Researcher: What is the starting design, and how does it sit?

Modeller: It is a 77-residue helical minibinder against FlgB, a rod protein of the bacterial flagellar basal body. Every structure and every effect on binding here comes from computation, with outcomes judged by an interface score rather than an experiment.

Researcher: The FlgB sequence is: MALVGLERALDVLVMRAQVLAGNLANASTPGYLRRDVPFYEAMRTALAGQPLSRVPTRLDMTSAVRGDGNNTTPEKELAALTETSLLYRTILQLTEKGLAQLQAAITEGRRV

The starting binder is: MSKKDKEFLELIKNILTNEKAQKGLKEKMLSISSEGLEKELKSQGMSEEETEEKIKKISDSNFDLVMKLLKEIVKNS

Structure prediction before any mutation:
């Protein structure tokens, strides 16, 4: 349902943040290839009611590979983490705003 | 919780179809992005103009993602 869908999107964003933090933790690991959670595929999986374990994590084969075989860029990973965090905060506030509108409807019923 | 879920769904549908609601959401998201980023970007040495441009770019990208998310929620309801 609608509120559950927003909550599942929040779960996907937490998962993505964890994957991106893992990329940062391995920014100096030779041969490490960064991973990401493709947001739309992950979101559709979660909204279809599938468990989070079915949400895909993909190797990113498109980023430039350094001389040590690592393709992470700390600035890129931090930027992606920031975007993920701001999106999380937005969706969280949408759930809060929906509750506030329900409460306002109850209060408005007392209008003279 | 069927009544509350229906009210949430109608809010989402209103956002998807109402330009005023979309503008309000976009302005709210810009405010959130500014609160989350302005201090950090300025501490990195960015000018005021560079900071504003980056914040807007991120906010606009996230607005597009939120709109797509809301459409998927309606589709799956």
């Amino acid at each position: 349902m609608a509120l559950v869908g927003l909550e599942r999107a929040l779960d996907v964003l937490v998962m993505r943040a964890q994957v991106l933090a893992g990329n940062l933790a391995n920014a100096s690991t030779p041969g490490y290839l960064r991973r990401d959670v493709p947001f739309y595929e992950a979101m559709r999986t979660a909204l279809a009611g599938q468990p989070l374990s079915r949400v895909p994590t993909r190797l990113d084969m498109t980023s430039a590979v350094r001389g040590d075989g690592n393709n992470t860029t700390p600035e890129k990973e931090l930027a992606a983490l920031t975007e993920t965090s701001l999106l999380y905060r937005t969706i969280l506030q949408l759930t809060e705003k929906g509750l506030a509108q329900l409460q306002a409807a109850i209060t408005e019923g007392r209008r003279v | 919780m069927s009544k509350k879920d229906k009210e949430f769904l109608e809010l989402i549908k209103n956002i998807l179809t109402n330009e005023k609601a979309q503008k309000g959401l976009k302005e709210k998201m810009l405010s959130i992005s500014s609160e989350g980023l302005e201090k950090e970007l300025k501490s990195q040495g960015m000018s005021e103009e560079e900071t504003e441009e980056k914040i807007k770019k991120i906010s606009d990208s996230n607005f597009d993602l939120v709109m797509k998310l809301l459409k998927e929620i309606v589709k799956n309801s």

Which residues meet?

Modeller: On binder helix 1, F8 rests against target L3, L6, T95 and G98. On helix 2, M29, I32 and L37 cover the target between T82 and Q93, while E35 forms a salt bridge with its R89. On helix 3, N62 hydrogen-bonds to the backbone of target E83, and L65, L69 and I73 lie along a largely hydrophobic surface including target L6, F39, M43 and L87.

Researcher: The first round is N62L+I73K. What happens?

Modeller: It comes out far behind in the prediction, with no reliable pose. Binder I73 sits among target A2, G5, L6 and L47, where a charge is probably unwelcome, but N62L also removes a hydrogen bond, so blame is uncertain. The starting design remains the incumbent.

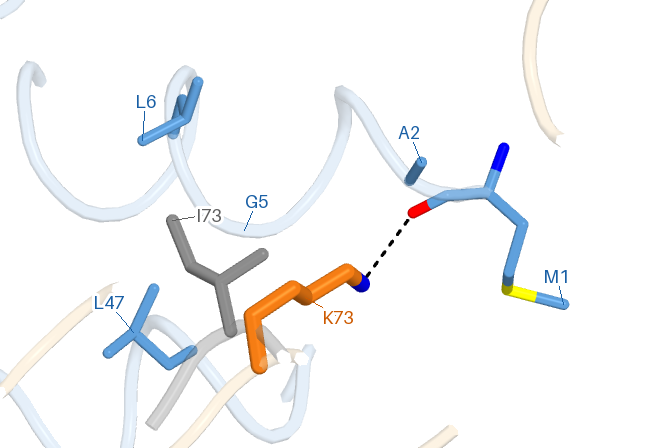
I73K near target A2, G5, L6 and L47, with the old side chain gray, the new one orange and target residues blue. In every panel, a dashed line is a polar contact in that particular model; some don't hold up in repeat predictions, and the text doesn't count them.

Researcher: What about E7M+I15V+E72D?

Modeller: It is level by the score, so the incumbent stays. Binder M7 reaches target L102, while the shorter D72 gives up packing on target M43 and R44. Position 15 makes no steady contact either way. Gains and losses may cancel.

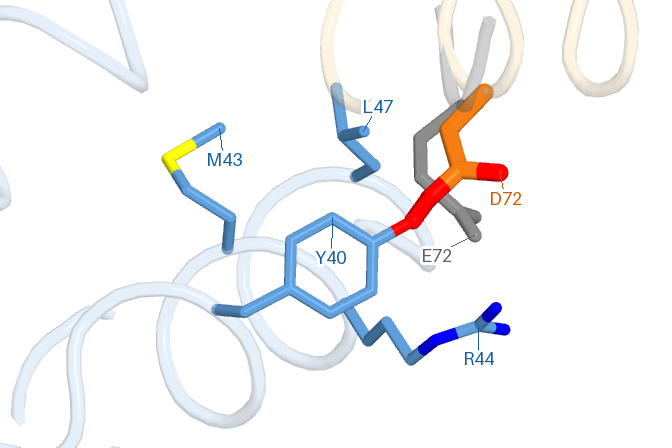
E72D beside target Y40, M43, R44 and L47.

Researcher: And E72M alone?

Modeller: The prediction is essentially unchanged, and it is not kept. Methionine retains target M43 but loses R44, suggesting that the binder's negative charge here is dispensable.

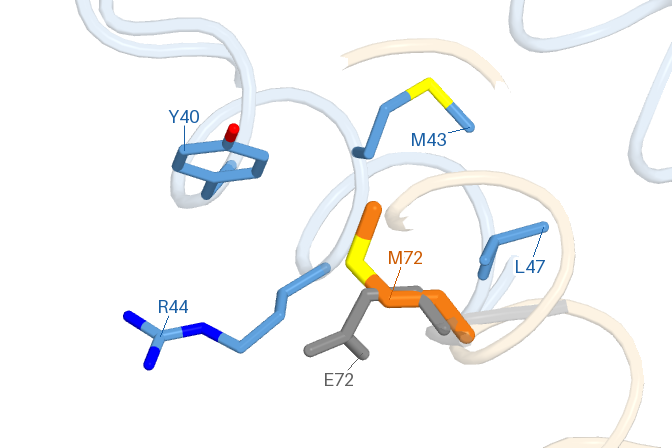
E72M with target Y40, M43, R44 and L47.

Researcher: How does F8Y+G36E fare?

Modeller: It comes out far ahead in the prediction and becomes the incumbent. Binder Y8 keeps the ring against target L3, L6 and T95, and adds a hydrogen bond to the T95 backbone. Where glycine hardly reached the target, E36 lies against L86 and R89 and forms a salt bridge with the latter. Either substitution, or both, could be responsible.

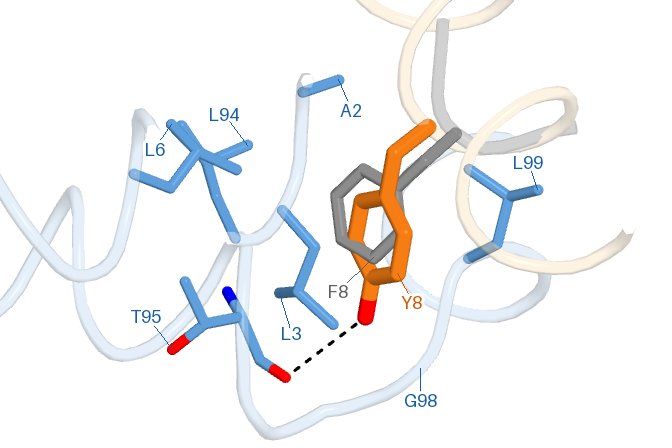
F8Y among target L3, L6, T95 and G98.

Researcher: Next is E7Q+Y8F.

Modeller: That is inferior by the score and is dropped. Binder Q7 finds target L102, but F8 loses the T95 hydrogen bond and the L6 contact. This suggests the hydroxyl matters, though the pair does not isolate it.

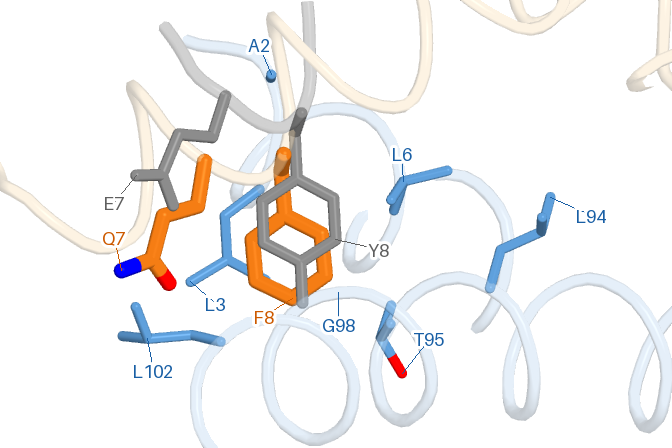
Y8F and E7Q near target L3, L6, T95 and L102.

Researcher: What does L69M+E72N do?

Modeller: It falls behind the incumbent in the prediction. Binder M69 keeps target M43 and I91 but loses A9 and F39. N72 keeps target L47, without the R44 contact or the Y40 hydrogen bond that E72 makes in the incumbent. Helix 3 seems less well seated.

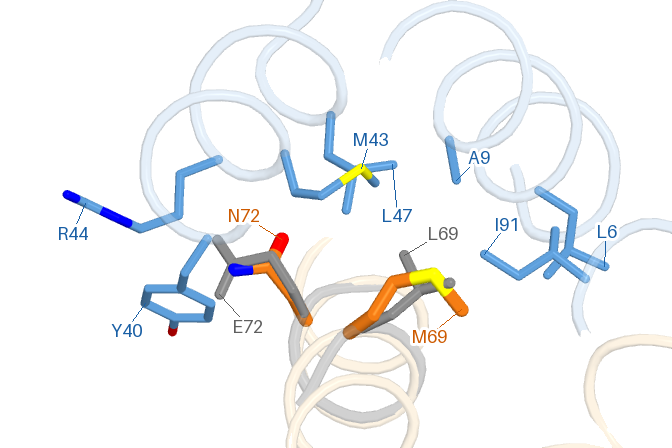
L69M and E72N facing target A9, Y40, M43, R44, L47 and I91.

Researcher: And G24M?

Modeller: By the score it is inferior, so the incumbent stands. Methionine reaches target A105 and I106, which glycine did not, while binder L69 loses target F39. A peripheral gain may disturb the central fit, but the contacts do not settle it.

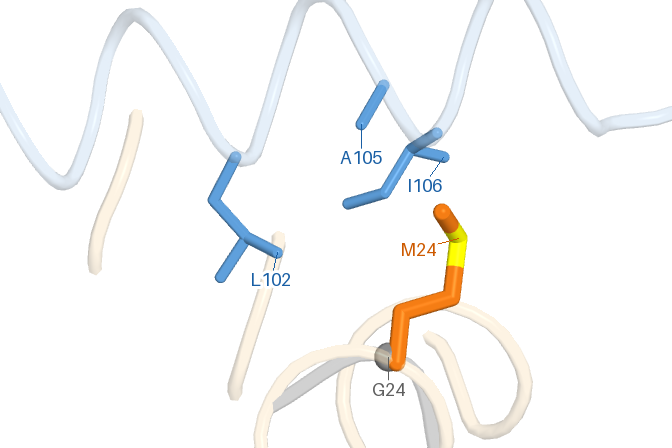
G24M near target L102, A105 and I106.

Researcher: How about K28F+L69I+E72M?

Modeller: This comes out ahead in the prediction, and all three are carried forward. Binder K28 only brushed target Q93, whereas F28 lays its ring against Q93, L102 and I106. M72 covers target M43, R44 and L47, while I69 retains only F39. Binder N62 loses its hydrogen bond to target E83. The added hydrophobic cover plausibly outweighs the losses, though no single substitution can take the credit.

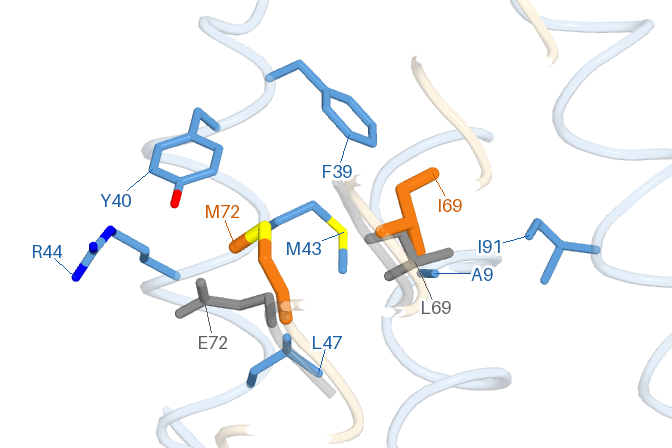
L69I and E72M against target F39, M43, R44 and L47.

Researcher: What comes of E27Y+L37M+I73A?

Modeller: It is far inferior by the score and is discarded. Binder residue 27 shifts from target I106 to R110, and M37 adds target L86. A73, however, is too short to fill isoleucine's place against target A2, G5, L6 and L47, a likely contributor.

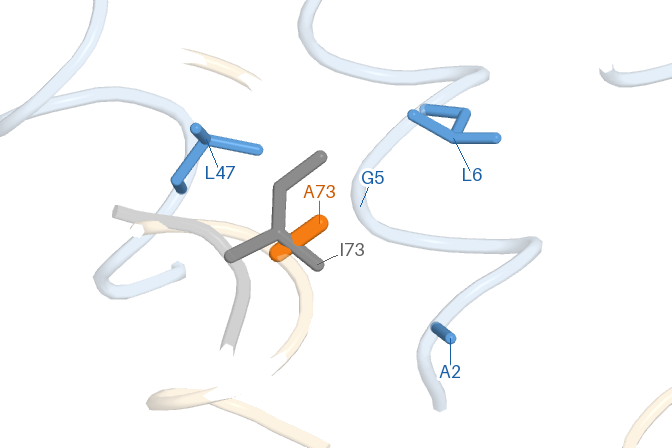
I73A beside target A2, G5, L6 and L47.

Researcher: And K4F+L37V+N76E?

Modeller: The prediction puts it far behind the incumbent. Binder F4 loses lysine's contact with target L3, and the smaller V37 only grazes target T82. E76 still meets target L47, but now sets a charge beside that nonpolar side chain. Any of these could contribute.

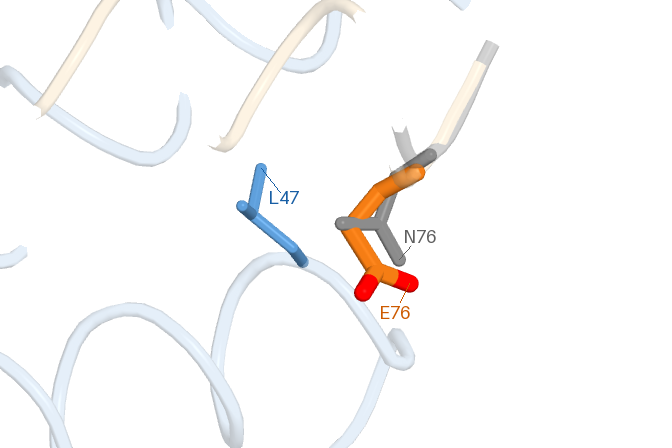
N76E next to target L47.

Researcher: What does S33N do?

Modeller: It is inferior by the score and is not kept. Asparagine settles against target L86, which serine scarcely reached. Meanwhile binder I32 stops packing against target L86 and R89, and E35 loses its salt bridge. The larger side chain appears to displace more useful neighbours.

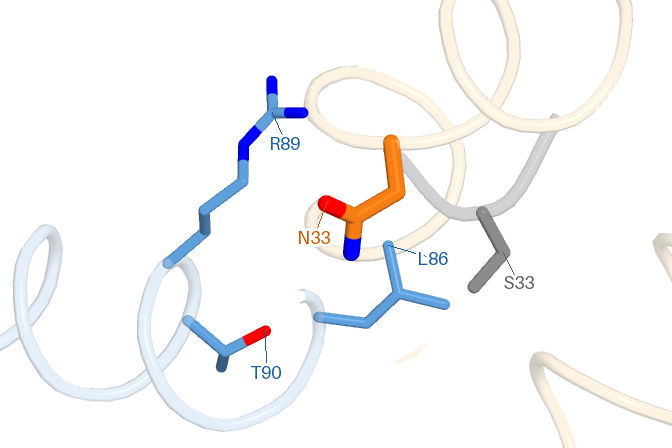
S33N near target L86, R89 and T90.

Researcher: Then K4Y+I69V+L70P?

Modeller: It lands far behind in the prediction, with no dependable pose, and is dropped. In the incumbent, these positions touch target L3, F39 and L94, respectively. Proline lacks the backbone NH that a helix needs, so disruption of helix 3 is a reasonable suspicion.

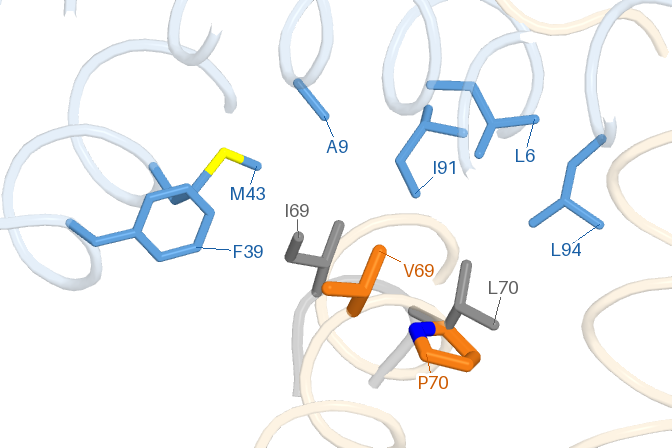
I69V and L70P, overlaid on the earlier design's pose, near target F39, M43, I91 and L94.

Researcher: How does L25Y+E36D compare?

Modeller: It is far inferior by the score, leaving the incumbent in place. Binder Y25 gains target L94 and I106, but F28 loses target Q93. D36 keeps the salt bridge to target R89, yet both it and binder I32 lose target L86. The new ring and the shorter acid may each unsettle helix 2.

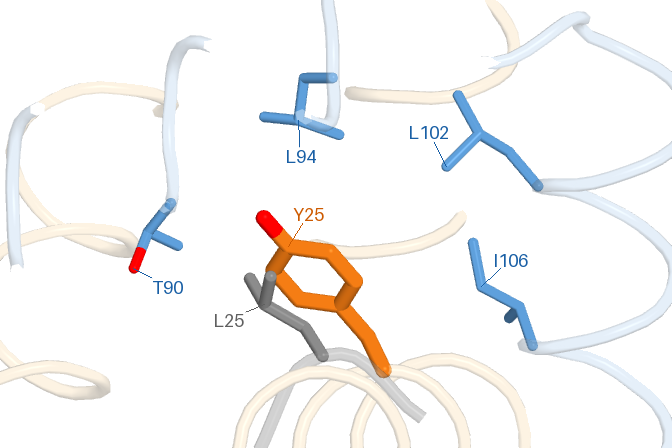
L25Y among target T90, L94, L102 and I106.

Researcher: What about N62L alone?

Modeller: It comes out ahead in the prediction and becomes the incumbent. Asparagine, already without its hydrogen bond, touched only target L87. Leucine spans target E83, L86 and L87, and binder I69 gains target M43. A nonpolar side chain seems to suit this leucine-rich patch. That also points to I73K as the first round's problem, although the background differs.

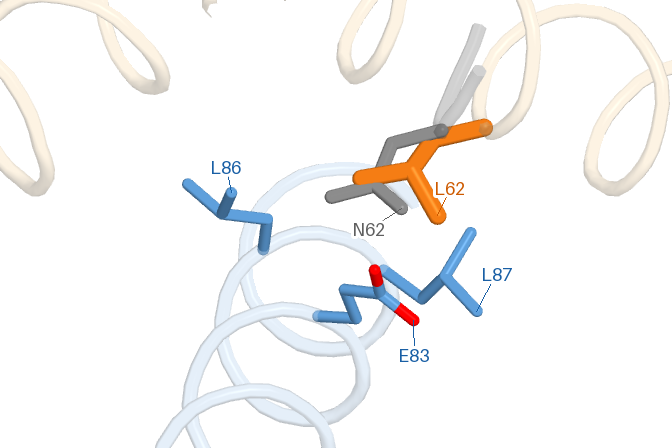
N62L against target E83, L86 and L87.

Researcher: And E35R+L62I+L70S?

Modeller: By the score it is far inferior, and it is discarded. Binder R35 forfeits the salt bridge and could be repelled by target R89. I62 loses target E83, and the small, polar S70 loses target L94. Their separate costs are unknown.

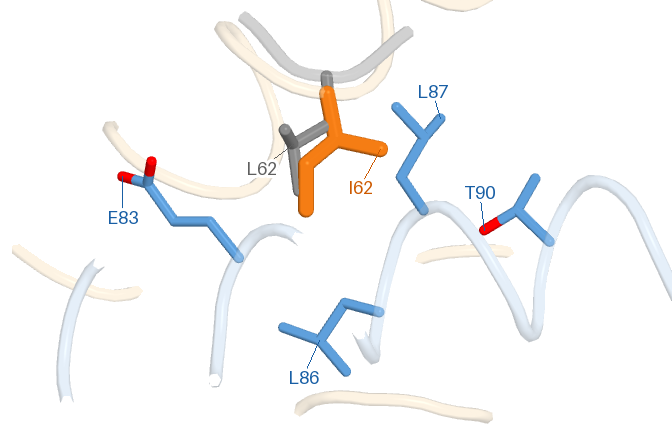
L62I with target E83, L86, L87 and T90.

Researcher: What happens with Y8G+I12V?

Modeller: It comes out behind in the prediction, so the incumbent holds. Binder G8 loses the ring's packing and the hydrogen bond to target T95, and V12 no longer reaches target L6. Helix 1 probably needs the bulk.

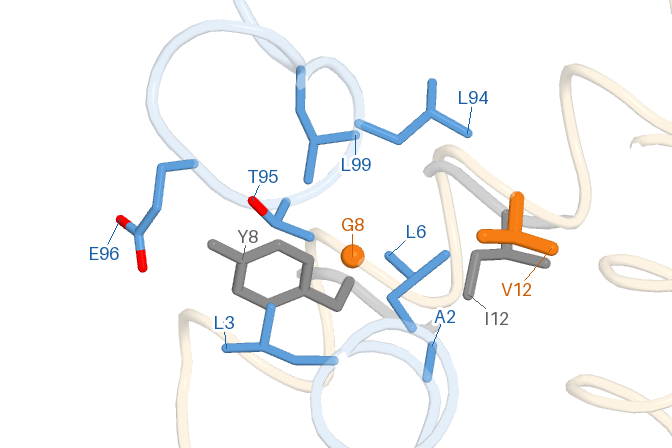
Y8G and I12V near target L3, L6 and T95.

Researcher: Which design is best overall?

Modeller: The one carrying F8Y+K28F+G36E+N62L+L69I+E72M, which comes out far ahead of the start in the prediction and has a confidently modelled interface.

Its sequence is: MSKKDKEYLELIKNILTNEKAQKGLKEFMLSISSEELEKELKSQGMSEEETEEKIKKISDSLFDLVMKILKMIVKNS

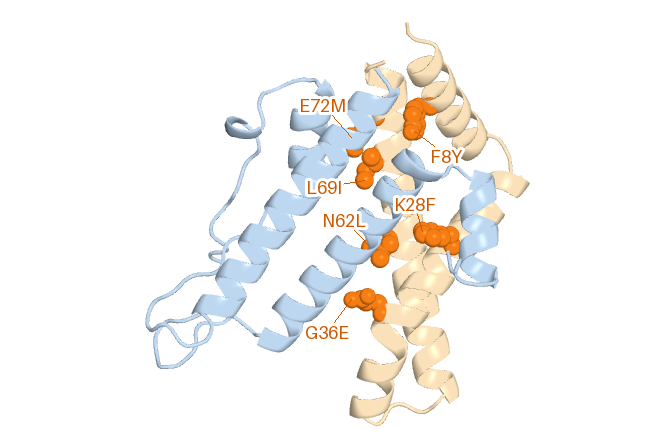
The whole final complex, with the target pale blue, the binder pale orange and side chains that differ from the start as orange spheres.

Researcher: So what does FlgB want from a binder?

Modeller: The predictions favor broad hydrophobic cover with well-placed polar anchors, though many preferences rest on combined substitutions. On helix 1, they favor Y8, packing on target L3 and L6 and hydrogen-bonding to the T95 backbone, supported by I12. On helix 2, they favor an aromatic at 28 against target L102 and I106, I32 against target L86, and glutamates at 35 and 36 facing target R89. On helix 3, they favor L62 on target L86 and L87, followed by sizeable nonpolar residues at 65, 69, 70 and 73, with methionine acceptable at 72.

They argue against shrinking these anchors, placing charge at 73, facing target R89 with a positive residue, or putting proline within helix 3. Extra bulk at binder 24, 25 or 33 also looks unfavorable, since new contacts there come with losses elsewhere.